A minibinder against a SnoaL-like domain protein

The starting design is a 68-residue minibinder of three helices, which lie against strands, loops and a helix of its target, a SnoaL-like domain-containing protein from Actinomycetes.

Target sequence: MLTPEIIAAREQVLAAHLDGESAKDVDAVLATFGGEPAYDLVSAGKTVRGSDDVRKFLQTFFDSMGPNTHIGEAFYHGDDATAVEVLTVFPDGFDGQQTGQVVEVRSMGVFLFDGAEMHTEKLYADVTPLVPFMPWLLDD

Starting binder: MKEKMKELREKIIKIRRLMKDLRDPEQREELKKARKEWAELMDELKELRKEFLKLGGTLNEFRREMMP

Structure prediction before any mutation:
């Protein structure tokens, strides 16, 4: 049953999750999962499961990018999940080595919960820039 | 809280536009300063959001106030 208390608790988890990603803080992000974490990279058809593998994924994910901030633009709460429209701003460009302009990317995350405990992030994003760092995204 | 949110929103809108407008390589130092200010404003936004939620607000309410 989706109650105001569960929604408020989920929002605290989601805020901490996006803040952890903005800070590139793997421990902070892992702490927002209530048990065995999972990332479902929907656009690539790949799933990363378990604390060890998710930690490695997050470290590579954060290392592939320049400084950025994830901003939740809309939150759609359902019984088992919250969908979040995310704006990500890269003030120094995507890889932080670009000298040009700010980069802004939009994506959607669908965050799966048991009550107030998050267990999976389904990431709907263009993962093409990650392929050089994660060639396994191309595996069959 | 209301006045602080309005002031921060105006600064964020201004800096975000400035970063997009600074396209000339000769504007590199100006862009560097804008990026530094953006980072400081994001820290302020994070702290203000934490307080807003503590006072019983929701993330959608916060977003609507900060992003017209």

In the binder's first helix, R16 and K20 form salt bridges with target E104. Its second helix runs from a salt bridge with target D92, across nonpolar I71 and V89, to another with target D19. Its third helix meets target E11, E73 and F75. Every structure and binding outcome here is a computed prediction, not a measurement. Each mutant is made from the best design so far, and mutations always name binder residues.

Binder L59, in the third helix, rests against target E11 and F75 and makes a backbone hydrogen bond to E11. Does L59M hurt or help binding? It is predicted to hurt, so the starting design stays. Methionine keeps the same contacts, which leaves the loss unexplained, though its more flexible chain may fit less snugly than branched leucine.

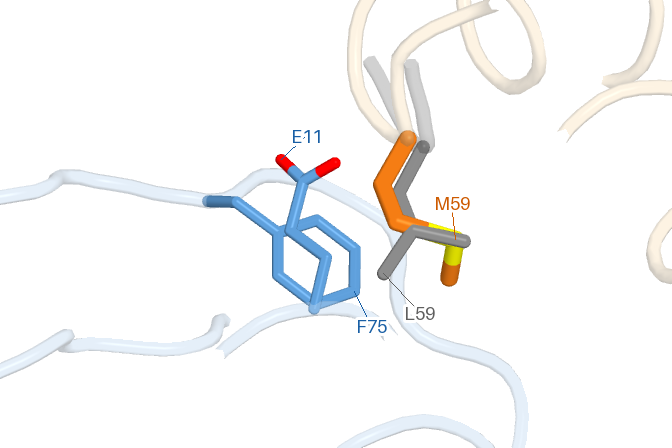
L59M beside target E11 and F75, with the old side chain gray, the new one orange and target residues blue. Only one of the repeated predictions is pictured each time, with dashes for its possible hydrogen bonds; the discussion ignores those that don't recur across predictions.

Binder L31, in the second helix, only grazes target G100. Does L31Y compromise binding? No, it strengthens predicted binding and is carried forward. Tyrosine hydrogen-bonds to the backbone of target P91 and lies against T99, G100 and V102. Binder R35 loses its hydrogen bonds to the target backbone, and binder W38 loses contact with target P91. A ring that covers the loop and anchors to it apparently outweighs those losses.

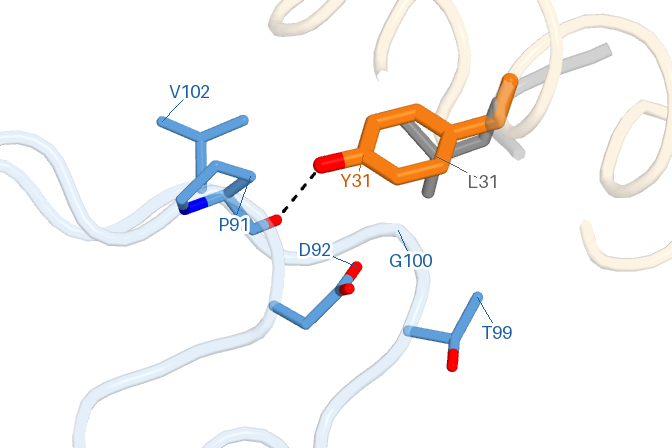
L31Y among target P91, D92, T99, G100 and V102.

Binder N60, in the third helix, touches target F75 and hydrogen-bonds to its backbone. Does N60D make the binder bind better? No, predicted binding is far worse, and no reliable bound arrangement emerges. Asparagine's amide can donate a hydrogen bond, whereas aspartate's charged carboxylate cannot, which may break the link to this strand.

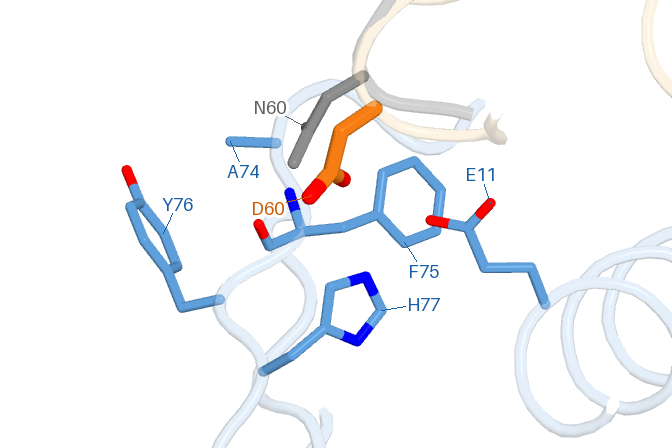
N60D laid onto the earlier design's pose, near target E11, A74, F75, Y76 and H77.

Binder R16 pairs with target E104 while sitting near the like charge of target R106, and binder L59 contacts target E11 and F75. Does R16L/L59G hurt or help? It hurts badly in the prediction, leaving the binder's placement uncertain. Leucine cannot form the salt bridge and glycine has no side chain to offer, but their shares of the damage cannot be separated.

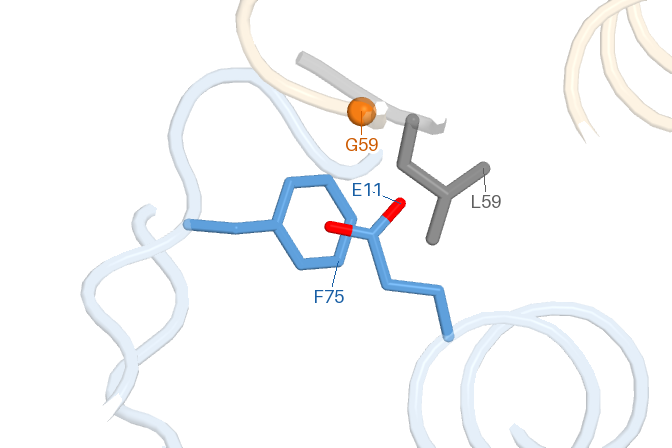
L59G beside target E11 and F75.

With Y31 in place, binder L59 still sits against target E11 and F75. Does L59M compromise binding in this setting? Yes, predicted binding is severely compromised. The contacts are again preserved and do not explain the drop, but the repeated result suggests that leucine's exact shape matters.

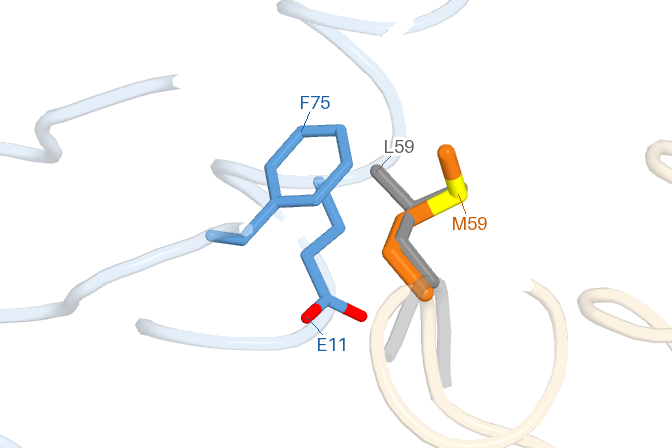
L59M in the Y31 design, beside target E11 and F75.

Binder Y31 holds the target loop at P91, T99, G100 and V102, while binder L59 meets target E11 and F75. Does Y31L/L59Y improve binding? No, the mutant is expected to bind far worse, and its position on the target is unresolved. It undoes a helpful mutation, and the large ring at binder position 59 may also crowd the target.

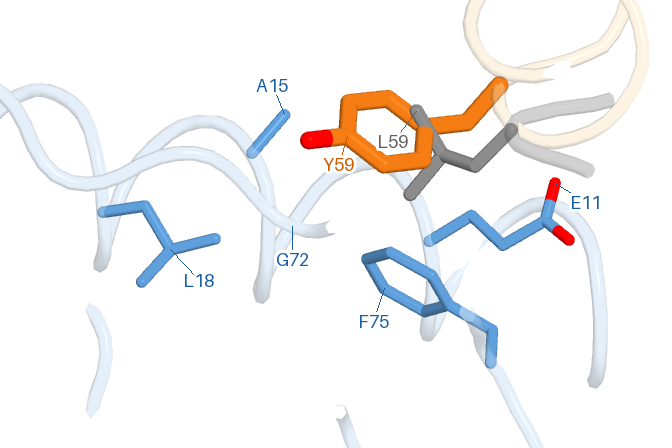
L59Y among target E11, A15, L18, G72 and F75.

Binder K20, in the first helix, lies along target E104 and forms a salt bridge with it. Does K20H hurt or help? It helps predicted binding and joins Y31 in the best design so far. Histidine hydrogen-bonds to target E104 and touches both it and V102, so a compact polar ring seems to suit this mixed surface. Elsewhere, binder R23 gains a hydrogen bond to target Q101, and binder W38 gains contact with target I71.

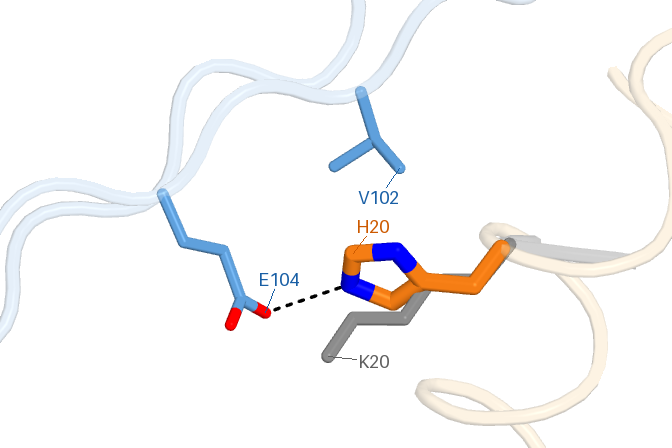
K20H beside target V102 and E104.

Binder D24, in the loop after the first helix, has no lasting contact with the target. Does D24F compromise binding? Yes, modelled binding falls sharply. Phenylalanine finds no steady partner either, and neighbouring binder R23 loses its hydrogen bond to target Q101. Aspartate often stabilizes turns and helix starts, so the cost may lie in the binder's own shape.

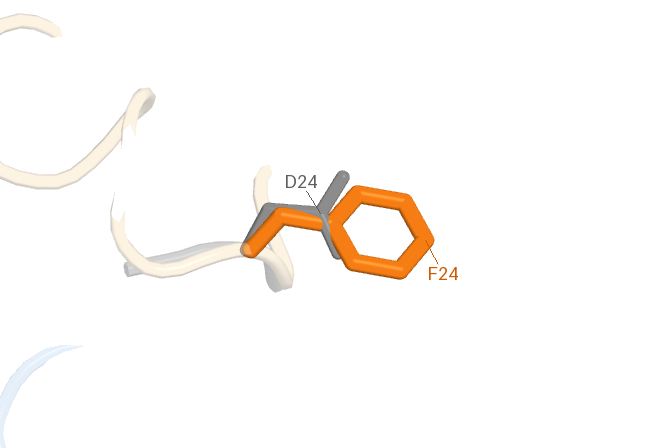
D24F, with no target residue close enough to be drawn.

Binder A39, in the second helix, makes no consistent target contact, while binder R63, in the third, touches target E73 and hydrogen-bonds to its backbone. Does A39F/R63V make binding better? Yes, predicted binding goes up, and both mutations are kept. Phenylalanine reaches target P67, N68 and P91, and valine meets target E73 and F75 without the hydrogen bond. Binder Y31 and M42 gain contact with target P91 and I71, respectively, while binder R23 loses its bond to target Q101. Aromatic rings sit well against prolines, which may explain the gain, but neither mutation is tested alone.

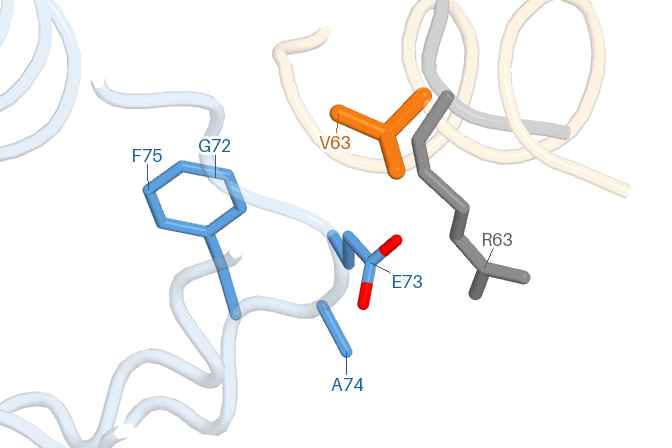
R63V beside target G72, E73, A74 and F75.

Binder R28, early in the second helix, leans on target T99 and hydrogen-bonds to its backbone. Does R28Q hurt or help? Neither: computed binding is about the same, and R28 stays. Glutamine keeps the hydrogen bond but gives up the packing, suggesting that arginine's length and charge add little here.

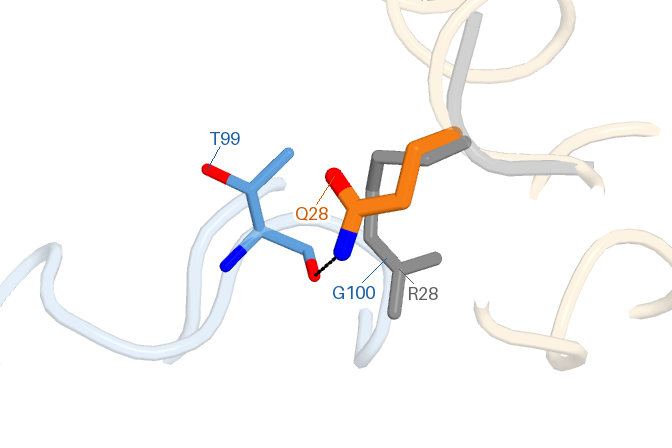
R28Q beside target T99 and G100.

Binder R17, in the first helix, and L45, in the second, both lack steady target partners. Does R17K/L45F compromise binding? It doesn't; predicted binding strengthens, and both are carried forward. Lysine remains unengaged, while phenylalanine reaches target I71, joining binder W38 and M42. A fuller nonpolar cluster is a plausible reason, although the pair does not isolate it.

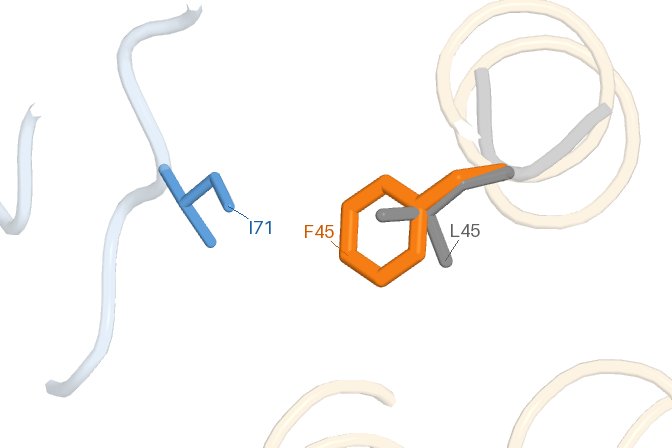
L45F beside target I71.

Binder M19, in the first helix, nestles against target P91 and V102, and binder R23, in the following loop, skims target G100, Q101 and V102. Does M19I/R23M improve binding? No, it is predicted to be far worse, with no dependable pose. Shorter, branched isoleucine may fail to fill methionine's space, or the loop may miss arginine's charge.

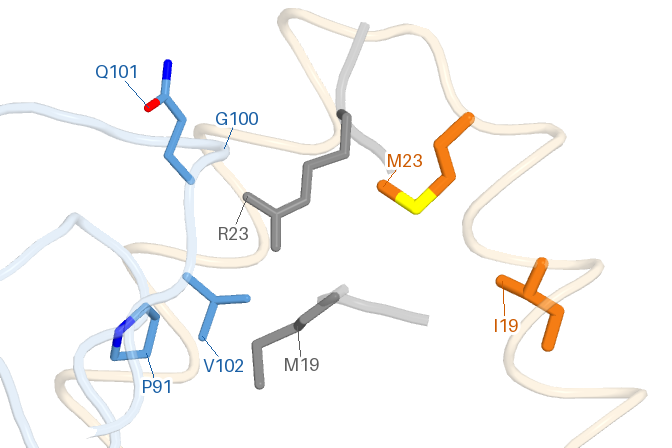
M19I/R23M laid onto the earlier pose, near target P91, G100, Q101 and V102.

Binder N60 still contacts target F75 and bonds to its backbone. Does N60E hurt or help? It greatly hurts predicted binding, and the binder cannot be placed with confidence. Glutamate, like aspartate, brings a negative charge and no side-chain donor, so both results point to a preference for the neutral amide.

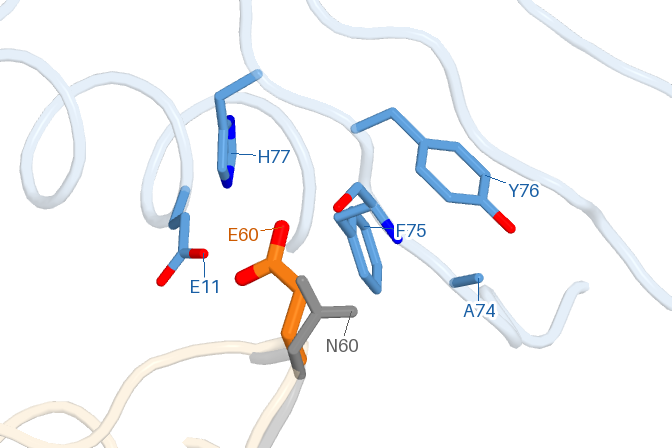
N60E laid onto the earlier pose, near target E11, A74, F75, Y76 and H77.

Binder K46, in the second helix, lies against target D19, and binder V63 against target E73. Does K46N/V63T compromise binding? Yes, heavily, according to the prediction. Asparagine hardly reaches target D19, and binder M19 loses contact with target P91. Threonine keeps target E73 and adds a hydrogen bond to the backbone of G72. Removing a positive charge near an acid may be costly, as may making binder position 63 polar.

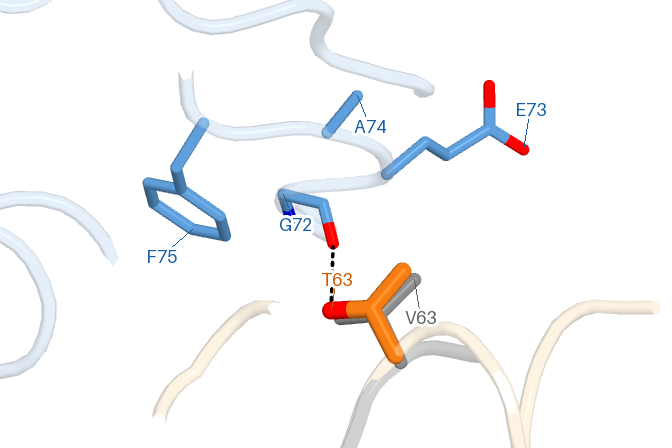
V63T beside target G72, E73, A74 and F75.

Binder W38, in the second helix, covers target I71 and V89, and binder L59 adjoins target E11 and F75. Does W38N/L59F make the binder bind better? No, computed binding is much worse, and no trustworthy complex results. Small, polar asparagine probably leaves the nonpolar strand surface uncovered, while phenylalanine may be too bulky for leucine's site. Either could be responsible.

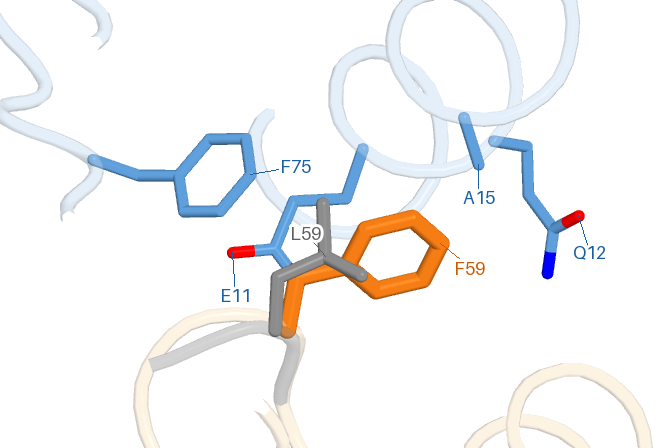
L59F laid onto the earlier pose, near target E11, Q12, A15 and F75.

Binder T58, in the loop before the third helix, brushes target E11, next to where binder L59 meets target E11 and F75. Does T58Y/L59N hurt or help? It is predicted to hurt severely, and the bound geometry is uncertain. Asparagine is a poor nonpolar partner for target F75, and losing threonine may unsettle the start of the binder helix.

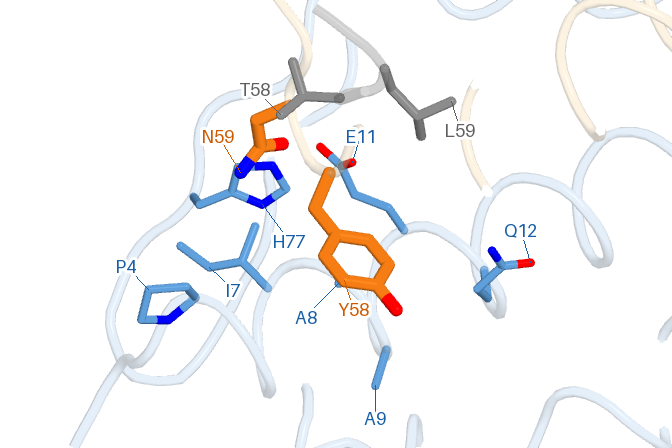
T58Y/L59N laid onto the earlier pose, near target residues including I7, A8, E11, Q12 and H77.

Binder R49, in the second helix, touches target A15 and forms a salt bridge with D19, while binder V63 touches target E73. Does R49N/V63Y compromise binding? Yes, modelled binding drops steeply. Tyrosine spreads across target I71, G72, E73 and F75, but asparagine loses the salt bridge and scarcely meets target A15. Binder Y31 and M42 also lose contact with target T99 and I71, respectively. The missing charge pair, or displacement by the large ring, may outweigh the added contacts.

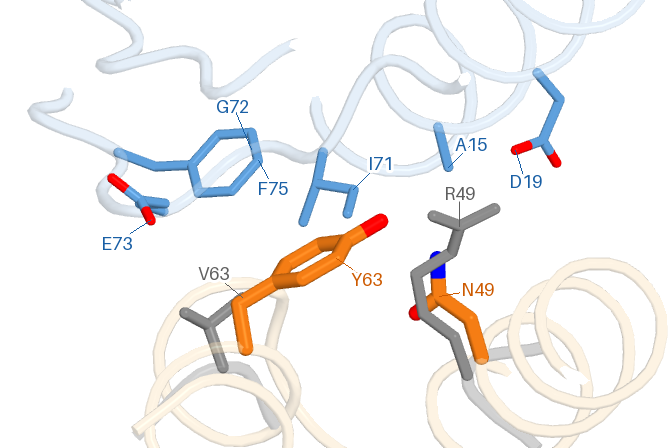
R49N/V63Y among target A15, D19, I71, G72, E73 and F75.

Binder K32, in the second helix, just reaches target T99, and binder F39 sits against target P67, N68 and P91. Does K32Y/F39W improve binding? No, predicted binding is far worse. Tyrosine settles on target T99 and tryptophan keeps phenylalanine's partners, but binder Y31 loses target T99 and binder W38 loses target I71. The larger rings may shift established contacts, and binder R16 moving away from the like charge of target R106 evidently does not compensate.

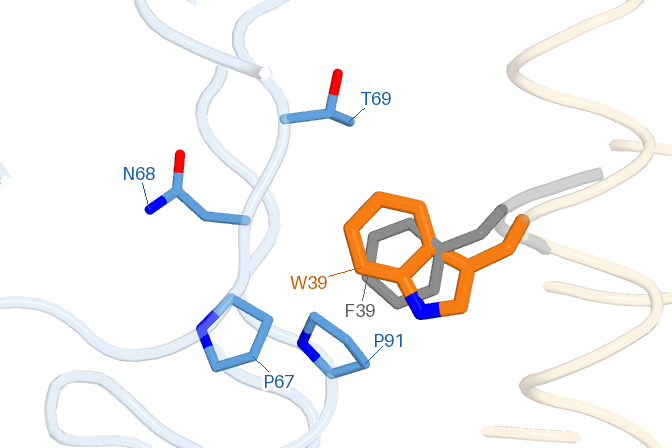
F39W beside target P67, N68, T69 and P91.

The best design overall carries R17K/K20H/L31Y/A39F/L45F/R63V. It is predicted to bind far better than the starting design, with a confidently modelled interface.

Final binder: MKEKMKELREKIIKIRKLMHDLRDPEQREEYKKARKEWFELMDEFKELRKEFLKLGGTLNEFVREMMP

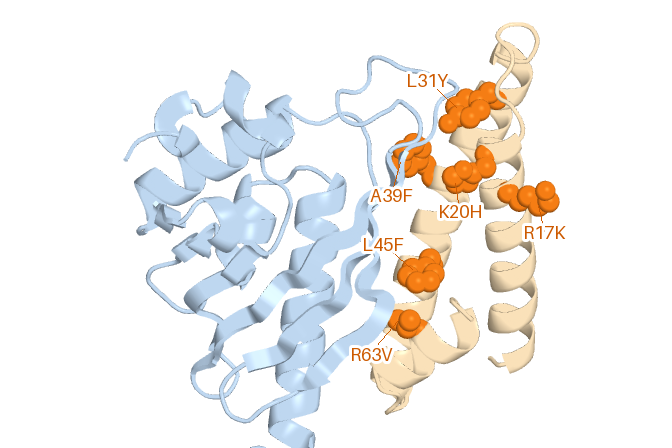
The whole final complex, with the target pale blue, the binder pale orange and the side chains that differ from the start as orange spheres.

The predictions favor a nonpolar centre on the binder's second helix, with W38, M42 and F45 gathered around target I71 and binder F39 against target P67 and P91. Beside it, they favor rings that both pack and hydrogen-bond: binder Y31 at the target's P91 loop, and binder H20 at target V102 and E104. These two help as single mutations, whereas binder F39, F45 and V63 are supported only as members of pairs. The favored design also keeps binder R16, R35 and R49 opposite target E104, D92 and D19, respectively, and meets target F75 with leucine at binder position 59 and a neutral amide at 60.

The predictions disfavor acidic residues at binder position 60, phenylalanine in place of binder D24, and every mutant tried that replaces binder L59, even with methionine. Paired mutations also advise caution about removing salt bridges, replacing binder M19 or W38, or adding bulk that gains local contacts at the expense of established ones.